The surface covered by this nanobody ran from a short helix and the loop after it, across neighbouring strands, to another loop. It belonged to replication protein RepA from a Candidatus Aenigmatarchaeota archaeon, possibly just one domain of that protein. All structures and outcomes here were computer predictions of binding, with nothing measured.

Target sequence: MFALRYIPKKISEINSKTDSRIAIVGKVIEQGENSFVLEDDSGKVEIESEEEVELNKTVRVFCSLTENQLKADIVQSLNGFDLNLFNKVKELYNKAGV

Starting nanobody: QVKLEESGGGSVQTGGSLRLTCAASGRTLSTYSMGWFRQAPGKEREFVSGISWNGGLTGYADSVKGRFTISRDNAKNTVDLQMNSLKPEDTAIYYCAATDLNTGRLPARRVDYWGQGTQVTVSS

Computed backbone of the complex, before any changes:
Amino acid sequence: MFALRYIPKKISEINSKTDSRIAIVGKVIEQGENSFVLEDDSGKVEIESEEEVELNKTVRVFCSLTENQLKADIVQSLNGFDLNLFNKVKELYNKAGV
Amino acid sequence: QVKLEESGGGSVQTGGSLRLTCAASGRTLSTYSMGWFRQAPGKEREFVSGISWNGGLTGYADSVKGRFTISRDNAKNTVDLQMNSLKPEDTAIYYCAATDLNTGRLPARRVDYWGQGTQVTVSS
């Protein structure tokens, strides 16, 4: 059995030469006809999607990167997710060495 | 406030090469993806090539893949398009474009800044 693995990335870290399956967490700031725009603290990216996504929602998008185009494989709603709190907890863990 | 200025256009024979340069002024575009569109007479403006601000994403229209190469130099605030094996179908006005999306394929609706255009003519 072979499981697909998606590597977490910030938008600014996306590199088509090294990445093929990535996961991005961000806020949906635009819904297009066959795509949407996702924003994190590092930038904005357009993701092709056959699924409609809700504006202003925080989502985790599991993407395939093909021909320098991001295509959504799975869009996961992260309702109630507090990105600021998540980042603050990460900072505290980094200071503590964990 | 940003001005995009294209250079390097001109006339060449079929099979020839040209290198287009887009220079940005007015502010740094280090967080902008940049690229090229073209428009032949009587046709709609179409995407040609793009490159993200860190170079991690590049894109090409199918009609130019393998013949055109995009690159950027953030220190010079420029983007280049090397155009090889040119065909008469490549004849168009080429426009530099910039967007704040991290992308190699610039959607025209999200272009924040356009250049004035440079003519490329490829004769038989």

Numbering was sequential along each chain, with no antibody scheme. The nanobody's CDR2 lay against target Ser12, Ile14, Ser16, Leu65 and Asn68. Its CDR3 reached target Ile11, Gln69 and a strand patch where hydrophobic Val37 and Val45 sat among charged Glu30, Lys44 and Glu46. Every swap was made in the nanobody, and each mutant was compared with the parent sequence, meaning the best design up to that point.

Swapping proline 107 to arginine in CDR3 left predicted affinity about the same. The proline had only grazed target Glu46, whereas the arginine packed against it and formed a salt bridge, and binder Arg110 no longer sat near the like charge of target Lys44. These favourable-looking contacts did not explain the flat result, and the swap was not kept.

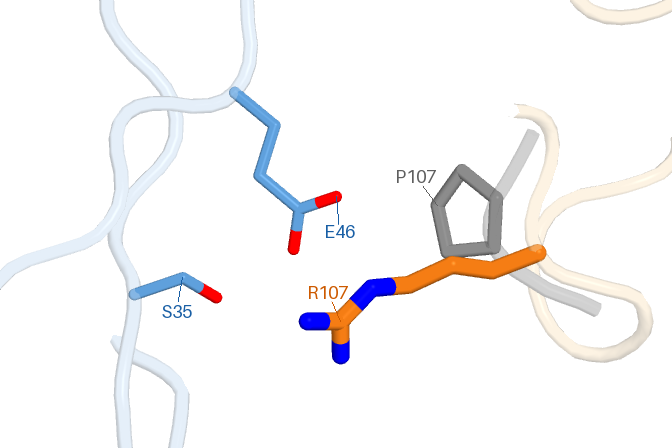
Proline 107 to arginine beside target Ser35 and Glu46, with the old side chain gray, the new one orange and target residues blue. Each close-up shows one of several predicted models, with close polar atoms joined by dashes; the description keeps to bonds found in a majority of the models.

With glycine 56 to histidine, arginine 105 to asparagine and proline 107 to histidine, the predicted effect was neutral. His56 packed on target Asn15 and still bonded to Ser16, though no longer backbone to backbone. Asn105 traded packing on target Gln69 for a hydrogen bond to the Asn68 backbone, and His107 hardly reached Glu46. Gains and losses may have cancelled, and the parent sequence stayed.

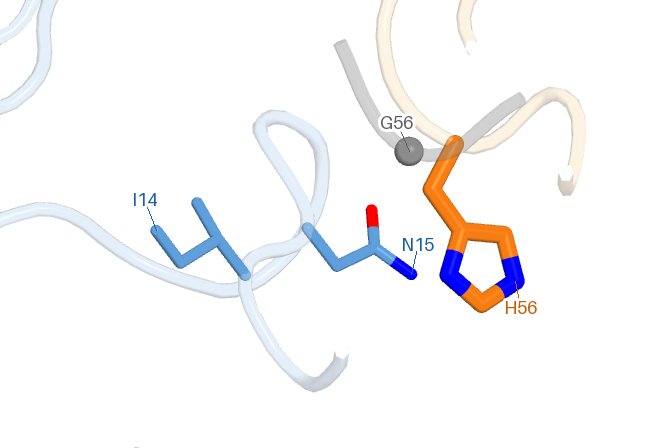
Glycine 56 to histidine, with target Ile14 and Asn15.

Combining glycine 56 to aspartate, proline 107 to glycine and arginine 110 to lysine was predicted to destabilize the complex severely. No reliable binding arrangement emerged. In the parent sequence, Gly56 had hydrogen-bonded to target Ser16 and Arg110 had paired with target Glu30. Disturbing either, or loosening CDR3 with a glycine, could have been responsible.

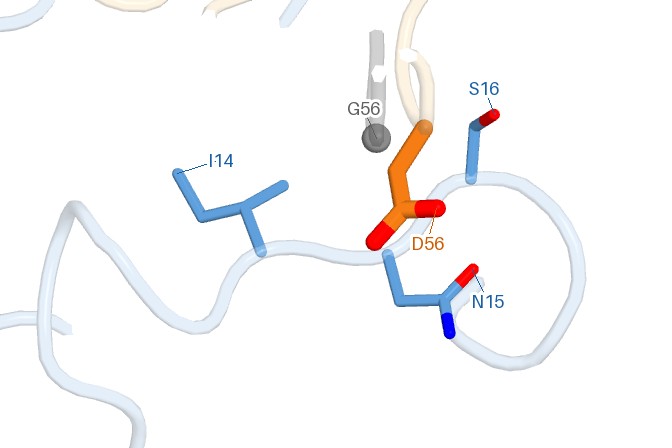
Glycine 56 to aspartate, with target Ile14, Asn15 and Ser16.

A mutant carrying leucine 101 to glutamine, arginine 105 to tyrosine and arginine 109 to asparagine was expected to reduce affinity greatly. Its position on the target was uncertain. It put a polar amide where leucine had packed on target Val37, Lys44 and Val45, and removed the charge that had paired with Glu30 and Glu46, but the individual costs could not be separated.

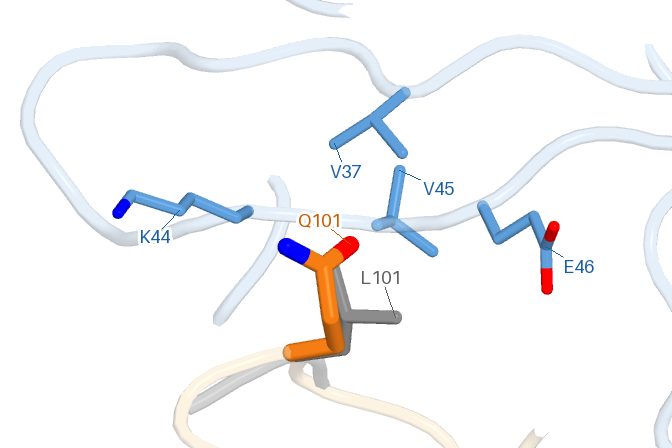
Leucine 101 to glutamine, overlaid on the parent's pose, with target Val37, Lys44, Val45 and Glu46.

On swapping leucine 101 to lysine alone, the modelled interface deteriorated sharply. The mutant could not be placed with confidence. The leucine's old contacts suggested a reason: a charged amine would be poorly suited to the target's valines and could be repelled by Lys44.

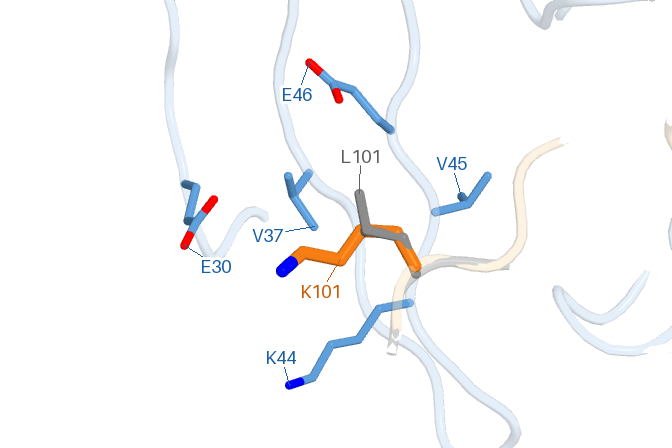
Leucine 101 to lysine among target Glu30, Val37, Lys44, Val45 and Glu46.

For leucine 57 to isoleucine, arginine 105 to tryptophan and arginine 109 to tyrosine, the predicted effect was strongly negative. No dependable pose was found. Isoleucine changed the branching of a side chain that had rested on target Ile14 and Leu65, while the aromatics removed positive charge from CDR3, including a partner of Glu30 and Glu46. No single swap could be blamed.

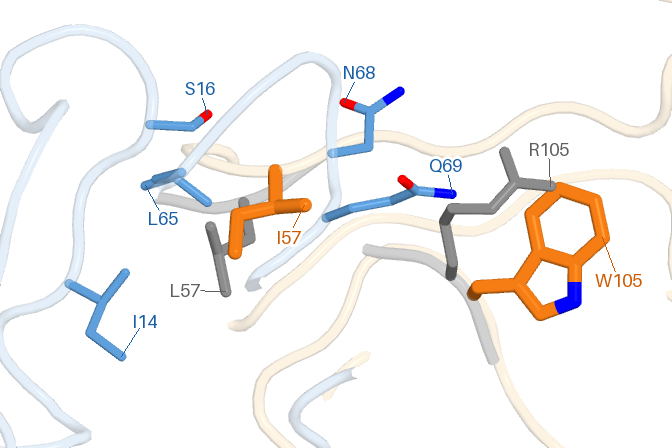
Leucine 57 to isoleucine and arginine 105 to tryptophan, with target Ile14, Ser16, Leu65, Asn68 and Gln69.

Swapping leucine 57 to asparagine in CDR2 was expected to enhance affinity. In place of packing on target Ile14 and Leu65, the asparagine hydrogen-bonded to the backbone of Ile14 and Ser16 and to the Ser16 side chain, although binder Gly56 lost its own bonds to that serine. An amide both donates and accepts hydrogen bonds, which probably suited the exposed polar groups of this loop. This mutant became the parent sequence.

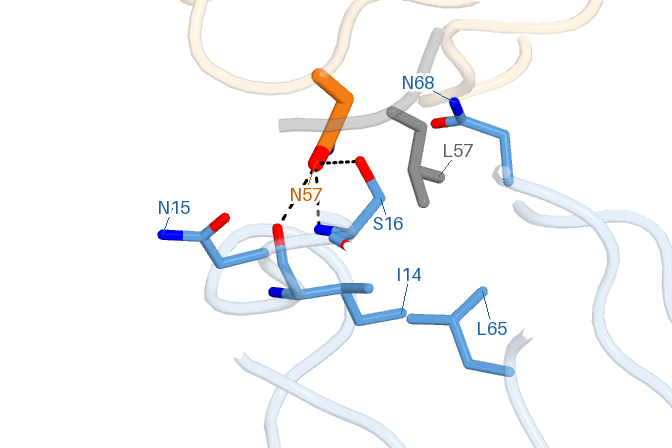
Leucine 57 to asparagine, with target Ile14, Asn15, Ser16, Leu65 and Asn68.

Together, leucine 101 to tyrosine, asparagine 102 to glutamine and proline 107 to arginine were predicted to stabilize the complex. Tyr101 kept the packing on target Val37 and Lys44, though not Val45. Gln102 gave up a hydrogen bond to the target Ile11 backbone but packed on both Ile11 and Ser12, retaining the backbone bond with Lys44. Arg107 formed a salt bridge with target Glu46.

CDR2 also gained bonds, from Asn54 to the target Ile14 backbone and from the backbones of Gly55 and Gly56 to target Lys17 and Ser16. The credit belonged to the set, since Arg107 alone had been neutral in the starting design and the others were not isolated. All three swaps were carried into the new parent sequence.

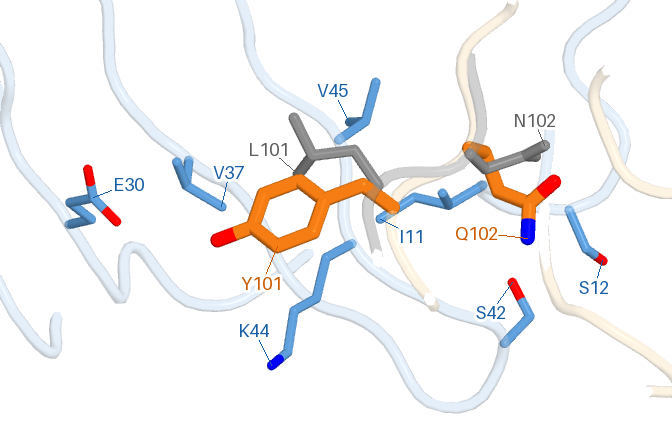
Asparagine 102 to glutamine and leucine 101 to tyrosine, with target residues including Ile11, Ser12, Val37 and Lys44.

With asparagine 54 to leucine, asparagine 57 to threonine and glutamine 102 to tyrosine, the modelled interface deteriorated greatly. Leu54 made no lasting contact where asparagine had bonded to the backbone of target Ser12 and Ile14, and Thr57 packed on Ser16 and Asn68 without the former hydrogen bond. Tyr102 gained packing and a hydrogen bond at Ile14, apparently too little to offset the losses.

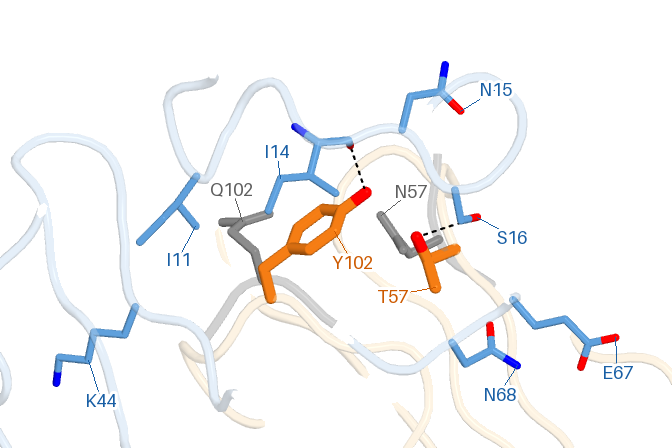
Glutamine 102 to tyrosine and asparagine 57 to threonine, with target residues including Ile11, Ile14, Ser16 and Asn68.

The swap of arginine 110 to serine was expected to reduce affinity steeply. The mutant had no convincing pose. In this parent sequence the arginine bridged target Glu30 and Glu46, and a short, neutral serine presumably had neither the reach nor the charge to replace it.

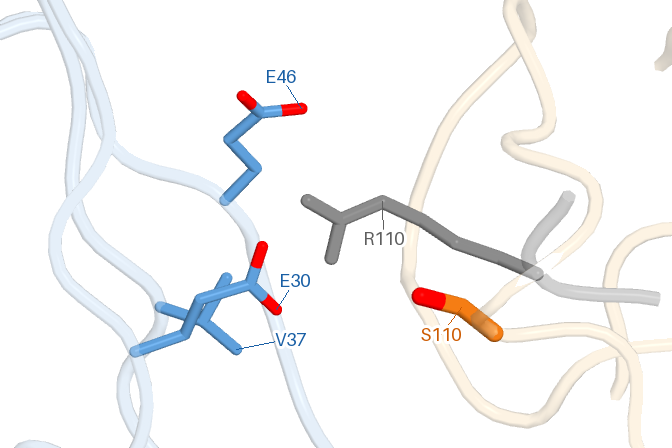
Arginine 110 to serine, with target Glu30, Val37 and Glu46.

Changing glycine 104 to histidine had a large negative predicted effect. The glycine's backbone had hydrogen-bonded to target Asn68, and the mutant could not be reliably positioned. A ring may have crowded that close approach, or CDR3 may have needed a backbone shape that glycine adopts most easily.

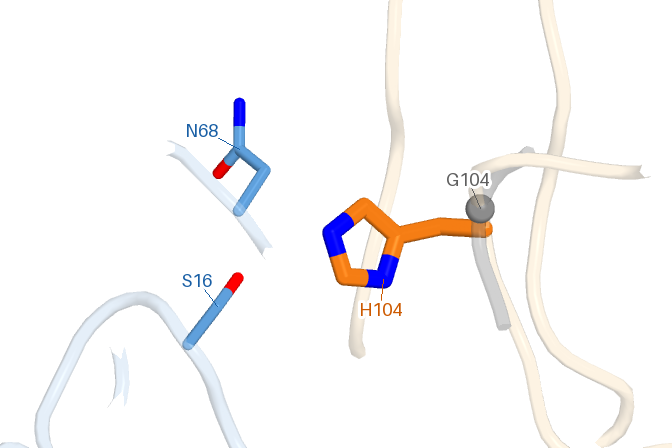
Glycine 104 to histidine, with target Ser16 and Asn68.

Swapping glutamine 102 to alanine was predicted to destabilize the complex. Alanine retained the packing on target Ile11 and the backbone bond with Lys44 but no longer reached Ser12, and binder Asp100 lost its own backbone bond with Lys44. The longer side chain therefore seemed to help seat CDR3, although the penalty was milder than for Ser110 or His104.

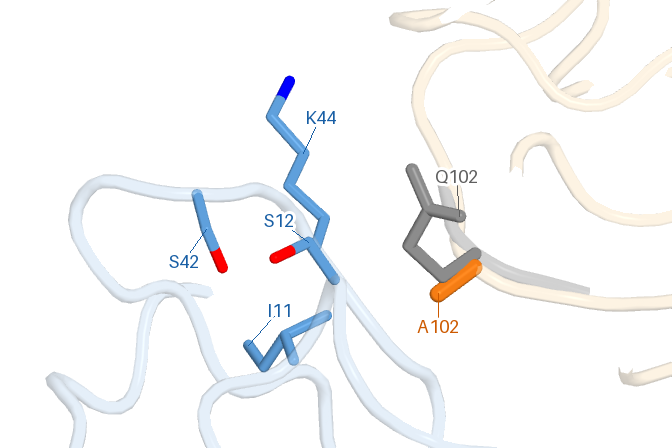
Glutamine 102 to alanine, with target Ile11, Ser12, Ser42 and Lys44.

For asparagine 54 to tyrosine, the predicted effect was heavily negative. The ring packed on target Ser12, but the hydrogen bonds to the Ser12 and Ile14 backbone disappeared, as did the bond from binder Gly55 to target Lys17. A new salt bridge between binder Arg109 and target Glu46 did not compensate. As with leucine here, the likely problem was losing a compact amide that fitted the target's backbone.

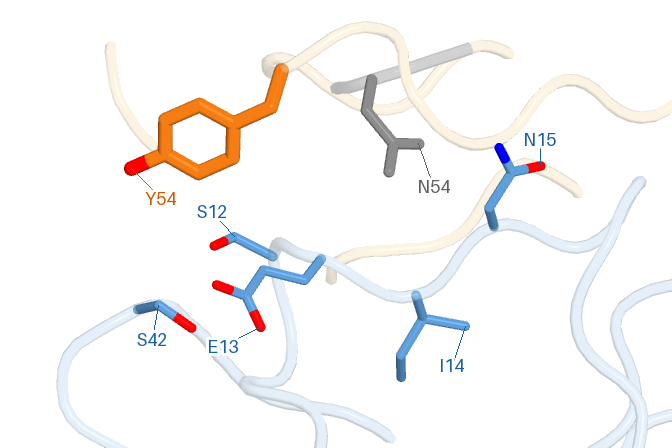
Asparagine 54 to tyrosine, with target Ser12, Glu13, Ile14, Asn15 and Ser42.

After swapping glycine 56 to glutamine, the modelled interface deteriorated markedly. Gln56 packed on target Asn15 and still bonded to Ser16, but lost the backbone-to-backbone link. Binder Asn54 also lost its bond to target Ile14, and Asp100 its packing and backbone bond with Lys44. Histidine had made similar local contacts in an earlier, neutral combination, so the cost may have depended on the surrounding sequence more than on bulk alone.

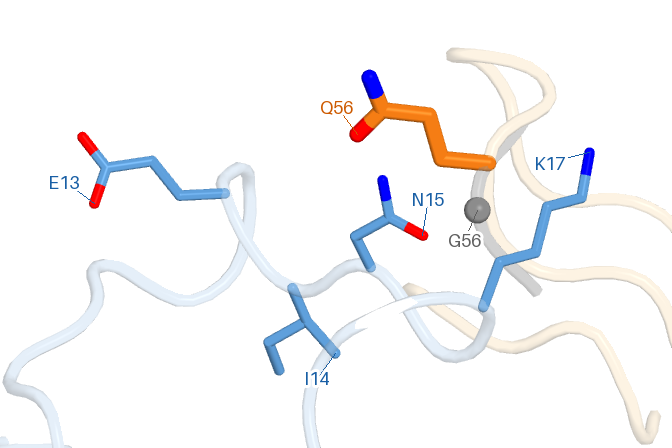
Glycine 56 to glutamine, with target Glu13, Ile14, Asn15 and Lys17.

A mutant with threonine 58 to serine, aspartate 100 to glutamate and arginine 110 to serine was expected to reduce affinity drastically. No trustworthy pose emerged. Thr58 had bonded to target Asn68 and Asp100 had engaged Lys44, but Ser110 alone had already produced a similar result, so little could be learned about the two conservative swaps.

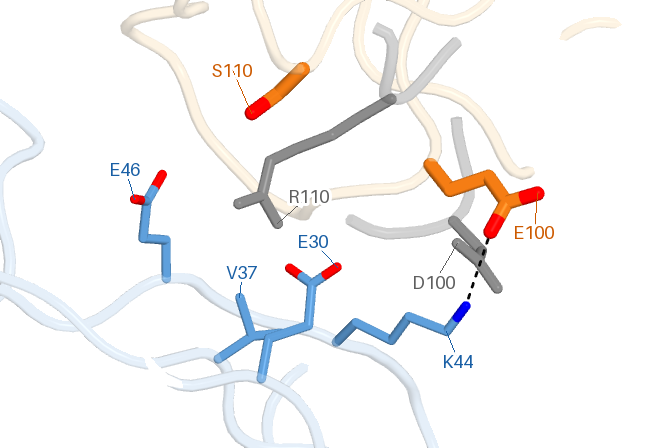
Aspartate 100 to glutamate and arginine 110 to serine, with target Glu30, Val37, Lys44 and Glu46.

Swapping threonine 58 to proline was predicted to destabilize the complex substantially. The backbone bond to target Asn68 survived and the proline added packing on Lys17, while binder Gln102 lost touch with target Ser12. These small shifts did not account for so large a drop, though proline's rigid ring may have strained the end of CDR2.

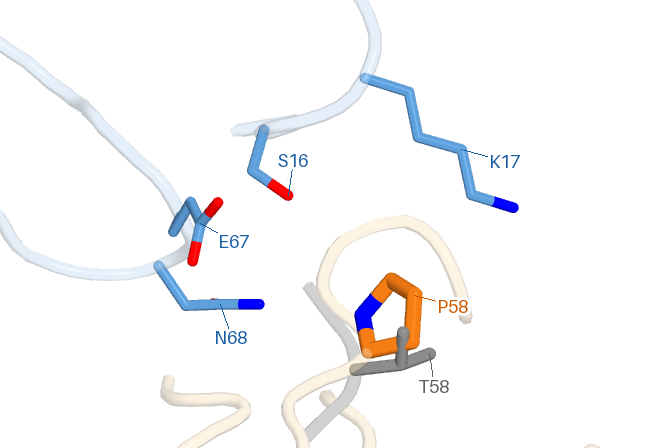
Threonine 58 to proline, with target Ser16, Lys17, Glu67 and Asn68.

Combining asparagine 54 to valine, glycine 55 to serine and aspartate 100 to asparagine gave a strongly negative predicted effect. Val54 and Ser55 merely brushed the target, losing the hydrogen bonds to Ser12, Ile14 and Lys17, and binder Gly56 let go of Ser16. Asn100 still packed on target Lys44 but lacked the salt bridge and backbone bond. Both loops lost polar contacts, so the cause could not be narrowed down.

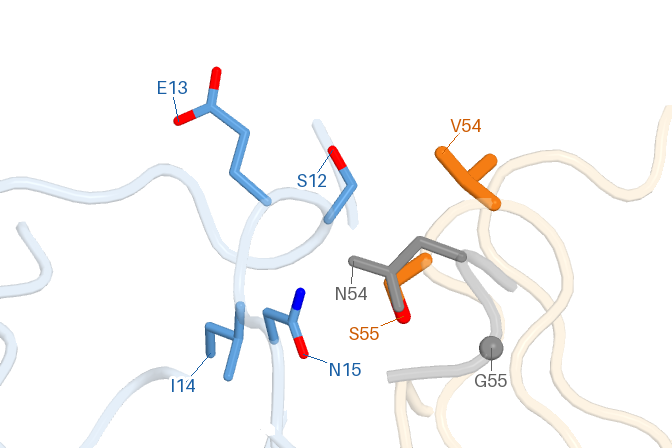
Asparagine 54 to valine and glycine 55 to serine, with target Ser12, Glu13, Ile14 and Asn15.

The best design overall carried leucine 57 to asparagine, leucine 101 to tyrosine, asparagine 102 to glutamine and proline 107 to arginine. Its predicted binding was far better than that of the starting nanobody, although the modelled interface was only moderately confident.

Final nanobody: QVKLEESGGGSVQTGGSLRLTCAASGRTLSTYSMGWFRQAPGKEREFVSGISWNGGNTGYADSVKGRFTISRDNAKNTVDLQMNSLKPEDTAIYYCAATDYQTGRLRARRVDYWGQGTQVTVSS

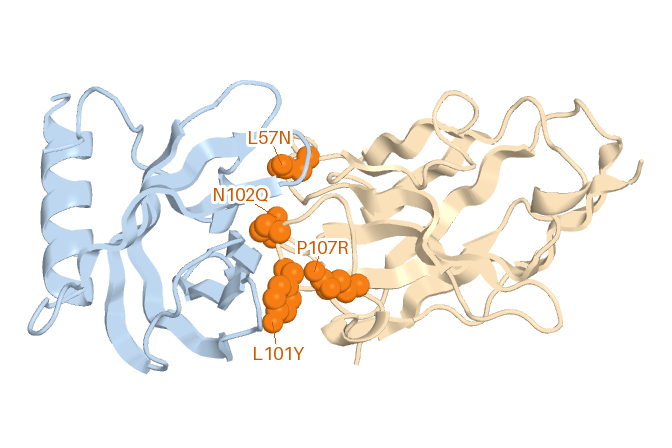
The whole final complex, with the target pale blue, the binder pale orange and side chains that differ from the start as orange spheres.

Along the target's Ser12 to Lys17 stretch, the predictions favoured a compact, hydrogen-bonding CDR2, with asparagines at binder positions 54 and 57 and glycines between them. Near target Asn68, they favoured keeping binder Thr58 and Gly104, both bonding through their backbones.

On the strands, they favoured an uncharged, largely hydrophobic side chain at binder position 101 against target Val37 and Lys44, and a glutamine at 102 reaching Ile11 and Ser12. Charges were best matched, with binder Asp100 facing target Lys44 and, most clearly, Arg110 facing Glu30 and Glu46, supported by Arg107. The swaps to avoid were lysine at 101, tyrosine at 54, glutamine at 56, proline at 58, alanine at 102, histidine at 104 and serine at 110. An added salt bridge or packing contact was not in itself enough to raise predicted affinity.